# Substitutions in a minibinder against the PacS HMA domain

The binder covered a compact surface on the HMA domain of PacS, a probable copper-transporting ATPase from Synechocystis sp. Helical segments there presented alanines, a phenylalanine and a leucine, bordered by polar strand residues and a cysteine-bearing loop.

Target sequence: QTINLQLEGMRCAACASSIERAIAKVPGVQSCQVNFALEQAVVSYHGETTPQILTDAVERAGYHAR

Starting binder sequence: PAFYGAAQQLFRSLRTAERQEPRVRRRALAIIEREADRLAREVARARRRLAAGEVPGEDPEELREEIEDSEHLIANLRRRVAEARRRQ

Computed backbone of the complex, before any changes:
Amino acid sequence: QTINLQLEGMRCAACASSIERAIAKVPGVQSCQVNFALEQAVVSYHGETTPQILTDAVERAGYHAR
Amino acid sequence: PAFYGAAQQLFRSLRTAERQEPRVRRRALAIIEREADRLAREVARARRRLAAGEVPGEDPEELREEIEDSEHLIANLRRRVAEARRRQ
Repeated sequence: QTINLQLEGMRCAACASSIERAIAKVPGVQSCQVNFALEQAVVSYHGETTPQILTDAVERAGYHAR
Repeated sequence: PAFYGAAQQLFRSLRTAERQEPRVRRRALAIIEREADRLAREVARARRRLAAGEVPGEDPEELREEIEDSEHLIANLRRRVAEARRRQ
């Protein structure tokens, strides 16, 4: 499964790596690419992970996802 | 400091931005340019702190190498962004 998340709160390019790490820790995530300038994350995942679990991980990292 | 990694992130953003429709591409390139300029200023500040010996807990030679590598990568990034913006 692949989802595109809209991101808010990234004020610097280093933030993109922080979000990638937070999403990568979610069980079932196969890959994550965050694009700073487009304010998006493309996440590939499987198993019992849901879009809500992914957005919650971003929120716990200090950013907003929808 | 995560200077080099941040510069690599901007290069990824640049590659994706160049494939976008013109309106999205113009906005993305402006964002990349602004952040590249900000990052350049952060690296310059870090170099000044290094010269002043204000680097507790870090190996000065390793930090110098990262700063120098980051300066080169950021300069290349800024040149590439300027070229991409001129092609619009």

The binder's first helix ran past target Ala13, Ala16 and Asn35 through Leu38, while its second met target Cys12, Ala13, Phe36, Ala37 and Glu39. All structures were modeled, and every effect on binding is a prediction rather than a measurement.

## Asparagine in place of Gln9

Asparagine in place of Gln9 was predicted to be neutral. In the first helix, the glutamine had rested against target Ala16 and hydrogen-bonded to Glu20. The shorter amide bonded instead to the target backbone at Val34 and Phe36, apparently an even exchange. The starting design was kept.

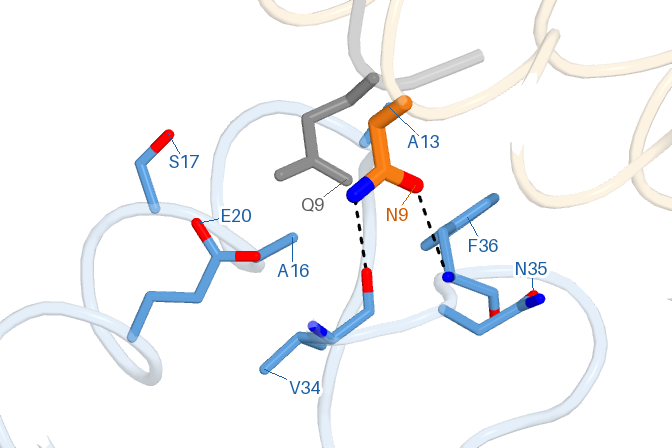
Asparagine (orange) in place of Gln9 (gray), with target residues in blue, including Ala16, Glu20, Val34 and Phe36. The close-ups each come from a single predicted structure, whose polar contacts are dashed; the description keeps to bonds found in a majority of the models.

## Valine in place of Ala28

With valine in place of Ala28, the variant ranked about the same and was not adopted. This second-helix alanine had only grazed target Ala37 and Leu38, whereas valine packed against both. Binder Gln9 and Arg12 gained hydrogen bonds, but losses elsewhere, including the salt bridge from binder Arg27 to target Glu39, may have offset the gains.

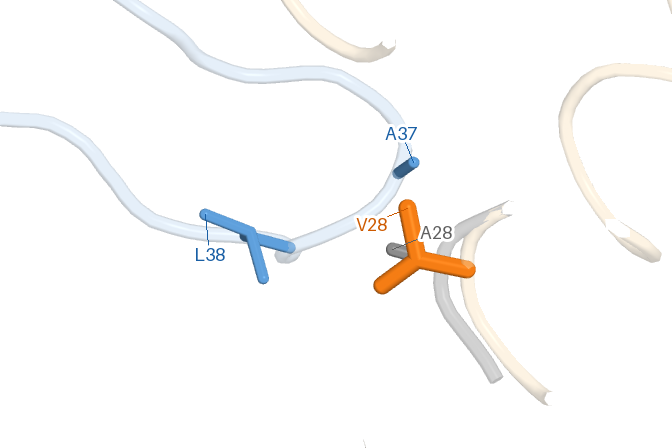
Valine in place of Ala28, beside target Ala37 and Leu38.

## Phenylalanine in place of Arg12

Phenylalanine in place of Arg12 slightly increased predicted affinity, giving a new best design so far. This first-helix position exchanged a salt bridge with target Glu20 for packing against Gln33 and Asn35, while binder Thr16 lost its packing with target Leu38. An aromatic ring can lie against flat amide groups, which may have been worth a little more than the charge pair.

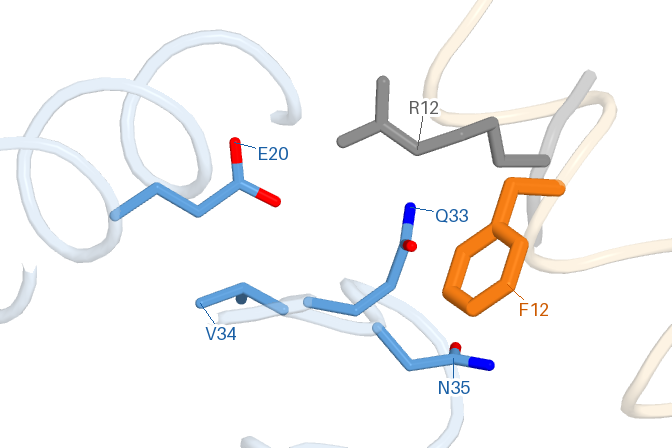
Phenylalanine in place of Arg12, with target Glu20, Gln33, Val34 and Asn35.

## Tryptophan in place of Val24

Tryptophan in place of Val24 was predicted to weaken binding greatly and was dropped. The second-helix valine had hardly reached target Leu38, and the indole lay against both Ala37 and Leu38. Binder Ala6 and Thr16 also gained packing, but Arg27 lost its salt bridge to target Glu39. That loss had been tolerated in the Val28 variant, so the contacts did not fully explain the decline.

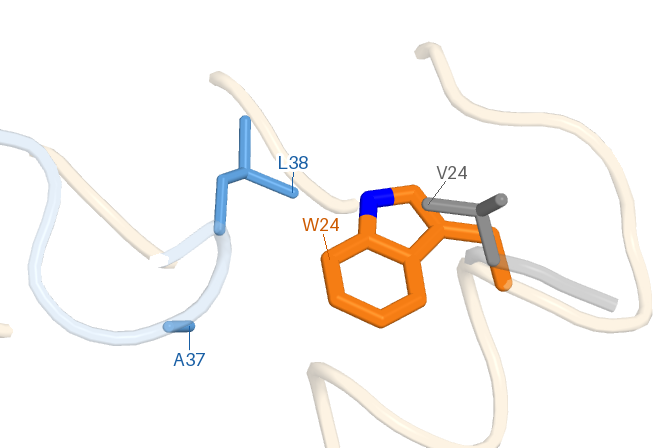
Tryptophan in place of Val24, beside target Ala37 and Leu38.

## Phenylalanine in place of Ala28, tyrosine in place of Glu35

A variant with phenylalanine in place of Ala28 and tyrosine in place of Glu35 ranked far worse and was discarded. Ala28 had by now settled against target Ala37. Glu35, also in the second helix, had contacted target Cys12, Ala13 and Phe36 and hydrogen-bonded to the Ala13 backbone. The variant could not be placed reliably on the target; crowding and loss of that bond were both plausible causes.

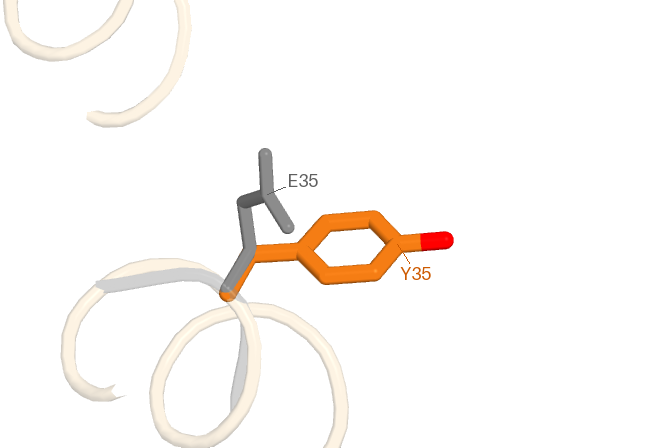
Tyrosine in place of Glu35, with the earlier binder overlaid on the new pose and no target residue close enough to draw.

## Asparagine in place of Gln9, arginine in place of Gln20

Together, asparagine in place of Gln9 and arginine in place of Gln20 were predicted to be beneficial, and both were carried forward. Position 9 gave up packing against target Ala13 and Ala16, kept a hydrogen bond to the Val34 backbone and added another at Phe36. Binder Ala6 gained contact with target Ala13. In the binder's loop, Gln20 had leaned on target Leu38, whereas arginine only brushed Leu38 and Gln40. Asparagine had been neutral earlier, which suggested a role for arginine, but this variant did not isolate it.

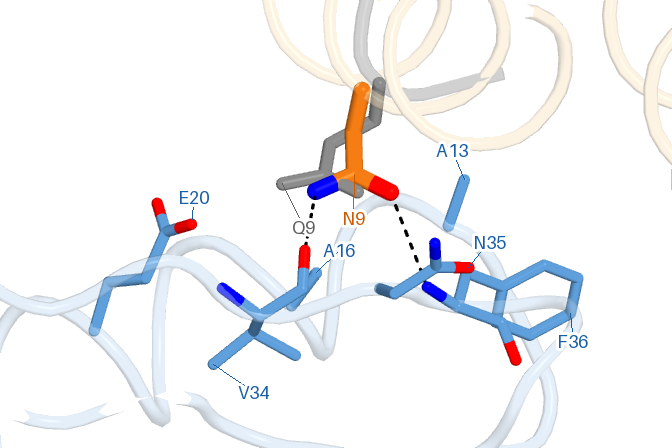
Asparagine in place of Gln9, with target residues including Ala13, Ala16, Val34 and Phe36.

## Tyrosine in place of Thr16, leucine in place of Arg27

Predicted affinity decreased sharply with tyrosine in place of Thr16 and leucine in place of Arg27, and neither was kept. Thr16 in the first helix had touched target Leu38, and Arg27 in the second had paired with target Glu39. No dependable arrangement of the complex emerged. Leucine cannot form a salt bridge and tyrosine may have been too large, but their effects could not be separated.

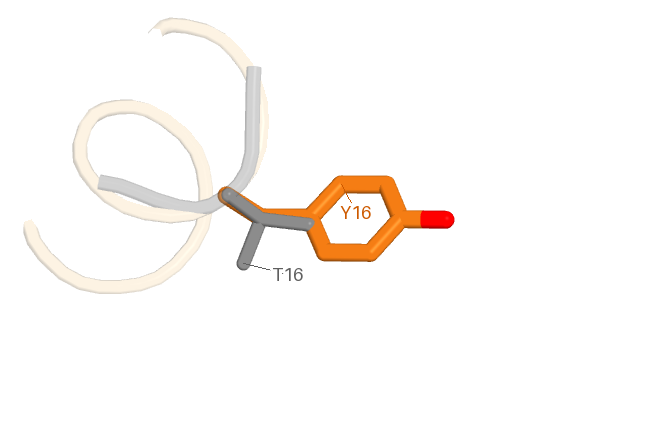
Tyrosine in place of Thr16, with the earlier binder superimposed on the new pose and no target residue within drawing range.

## Glutamine in place of Asn9, proline in place of Ala75

Glutamine in place of Asn9, combined with proline in place of Ala75, was predicted to strengthen binding, and this became the best design so far. Glutamine kept the hydrogen bonds to the target backbone at Val34 and Phe36, and its longer side chain also packed against Ala13, Ala16 and Phe36. Binder Ala28 gained contact with target Ala37. Position 75, in the third helix, had no stable target contact before or after. The added packing offered the simpler explanation, but proline can bend a helix, so an indirect contribution remained possible.

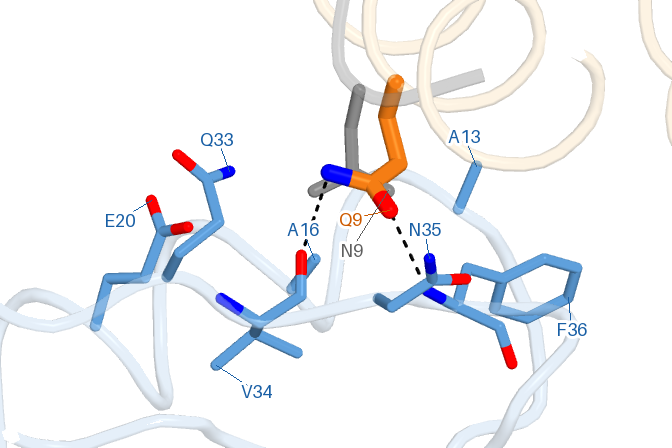
Glutamine in place of Asn9, with target residues including Ala13, Ala16, Val34 and Phe36.

## Tyrosine in place of Ala6

Tyrosine in place of Ala6 was predicted to be highly deleterious, so alanine stayed. The first-helix methyl group had made only glancing contact with target Ala13 and Ala14, and with tyrosine the binder's placement became uncertain. There was probably too little room against the target helix for a phenol ring.

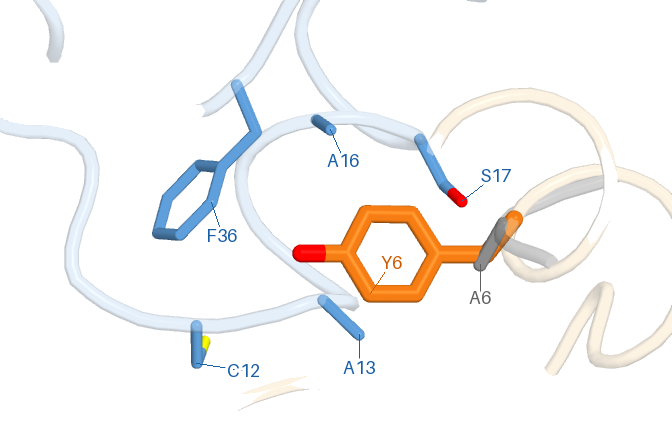
Tyrosine in place of Ala6, with the earlier binder overlaid on the new pose near target Cys12, Ala13, Ala16, Ser17 and Phe36.

## Isoleucine in place of Gln9, phenylalanine in place of Glu35

Pairing isoleucine in place of Gln9 with phenylalanine in place of Glu35 gave a variant that ranked far worse and was set aside. Both original residues had packed around target Ala13 and Phe36 while hydrogen-bonding to the target backbone. Neither hydrocarbon side chain could supply such bonds, which may explain why no convincing complex was predicted, though either substitution could have been responsible.

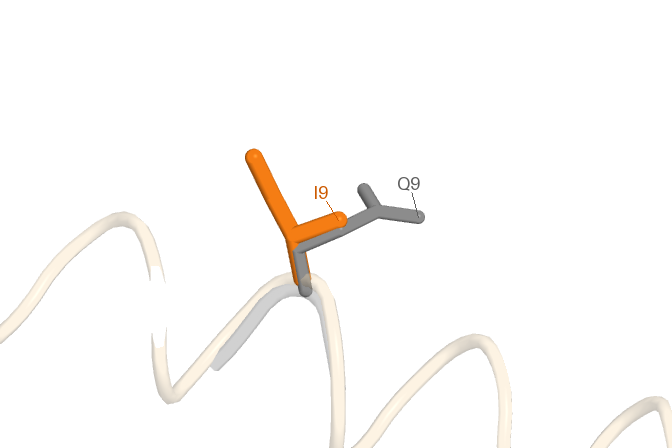
Isoleucine in place of Gln9, with the earlier binder laid over the new pose and no target residue near enough to show.

## Valine in place of Ile31

Valine in place of Ile31 was predicted to be harmless but no better, and isoleucine was retained. From the second helix, isoleucine had spanned target Phe36 and Ala37. Valine, a carbon smaller, reached only Phe36, and binder Ala28 also lost its packing against Ala37. Some contact with that target alanine therefore seemed dispensable.

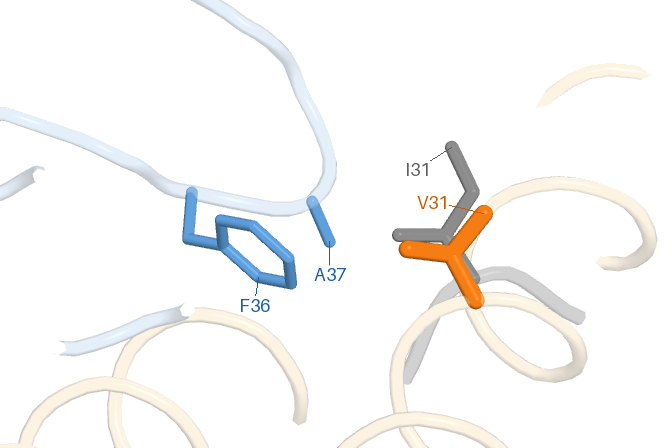
Valine in place of Ile31, beside target Phe36 and Ala37.

## Glutamine in place of Arg20

Glutamine in place of Arg20 decreased predicted affinity, so arginine remained. Both loop residues lay against target Leu38 in this comparison. Binder Ser13 lost packing with target Ala37, while binder Ala6 gained it with target Ala14. This reversal isolated a predicted benefit from arginine, which perhaps helped seat the first helix, although its own contacts did not reveal why.

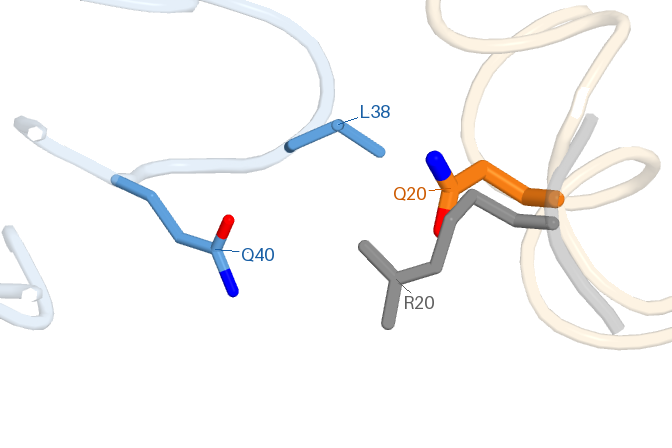
Glutamine in place of Arg20, beside target Leu38 and Gln40.

## Tryptophan in place of Phe12, histidine in place of Arg20

The combination of tryptophan in place of Phe12 and histidine in place of Arg20 was predicted to be very harmful and was not retained. Position 12 still met target Gln33 and Asn35, and position 20 still met Leu38. Binder Ser13 again lost its packing against target Ala37, but such similar contacts left the size of the decline unexplained.

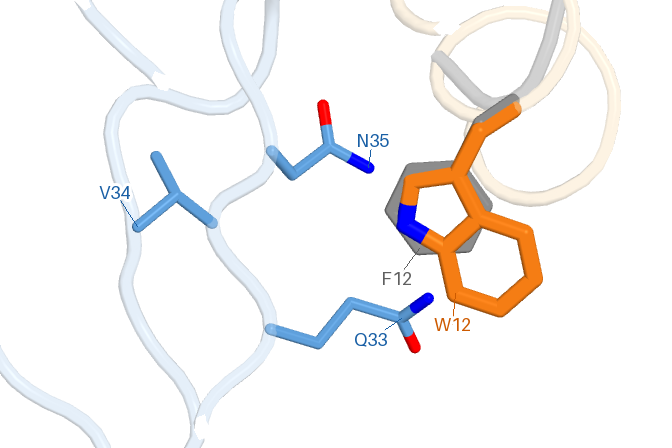
Tryptophan in place of Phe12, with target Gln33, Val34 and Asn35.

## Methionine in place of Ala28, leucine in place of Glu35

Methionine in place of Ala28 and leucine in place of Glu35 were jointly predicted to weaken binding severely, and both were dropped. The modeled complex was too uncertain to assign new contacts. Methionine may have crowded target Ala37, where alanine had fitted, and leucine could not reproduce the glutamate's hydrogen bond to the target Ala13 backbone.

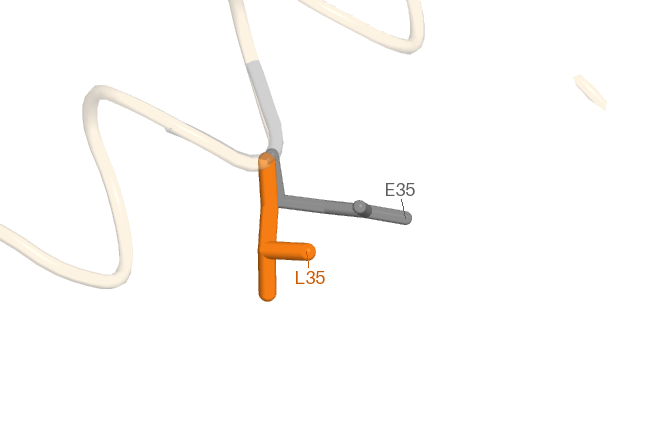
Leucine in place of Glu35, with the earlier binder superimposed on the new pose and no target residue close enough to appear.

## Isoleucine in place of Ala28

With isoleucine in place of Ala28, the variant ranked far worse and was not kept. Alanine had sat against target Ala37, whereas isoleucine left the binder without a well-defined position. Valine had been tolerated in the starting design, so the size limit may have fallen between valine and isoleucine, or the intervening substitutions may have tightened the fit.

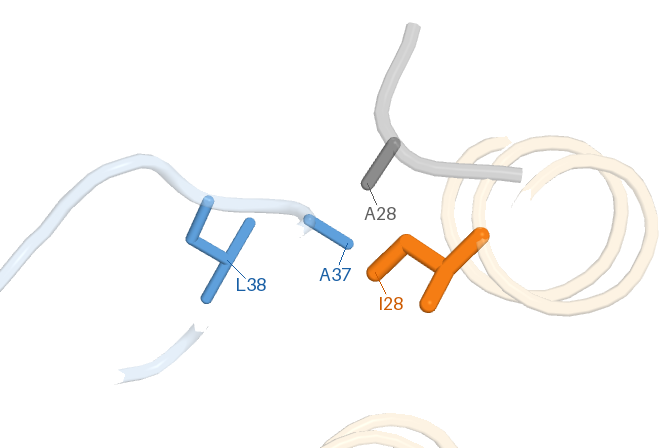
Isoleucine in place of Ala28, beside target Ala37 and Leu38.

## The design with Phe12, Arg20 and Pro75

The best design overall carried phenylalanine in place of Arg12, arginine in place of Gln20 and proline in place of Ala75, with Gln9 restored. It ranked far better than the starting design, and its interface was predicted with moderate confidence.

Final binder sequence: PAFYGAAQQLFFSLRTAERREPRVRRRALAIIEREADRLAREVARARRRLAAGEVPGEDPEELREEIEDSEHLIPNLRRRVAEARRRQ

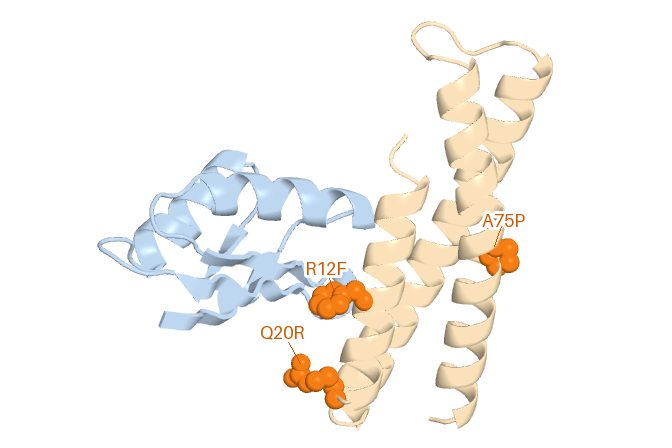
The whole final complex, with the target pale blue, the binder pale orange and the side chains that differ from the start as orange spheres.

The predictions favored close packing around target Ala13, Phe36 and Ala37, supplied by binder Leu10, Ala28, Ile31 and Ile32, with valine also tolerated at 31. Alongside these they favored polar side chains able to bond to the target backbone: an amide at 9, probably best as glutamine, and glutamate at 35. Every replacement of Glu35 ranked far worse, though each came with another substitution. Binder Ser13 and Thr16 hydrogen-bonded to target Asn35, and binder Arg27 paired with target Glu39, but none was tested alone.

Around this center, the predictions favored arginine at 20, beside target Leu38, and slightly favored phenylalanine at 12, against target Gln33 and Asn35. The separate value of Pro75 remained unknown. They argued against exchanging the interface's polar residues for hydrophobic ones wholesale, and against adding much bulk at binder positions 6, 24 and 28, where light contact with the target was no sign that a large side chain would help.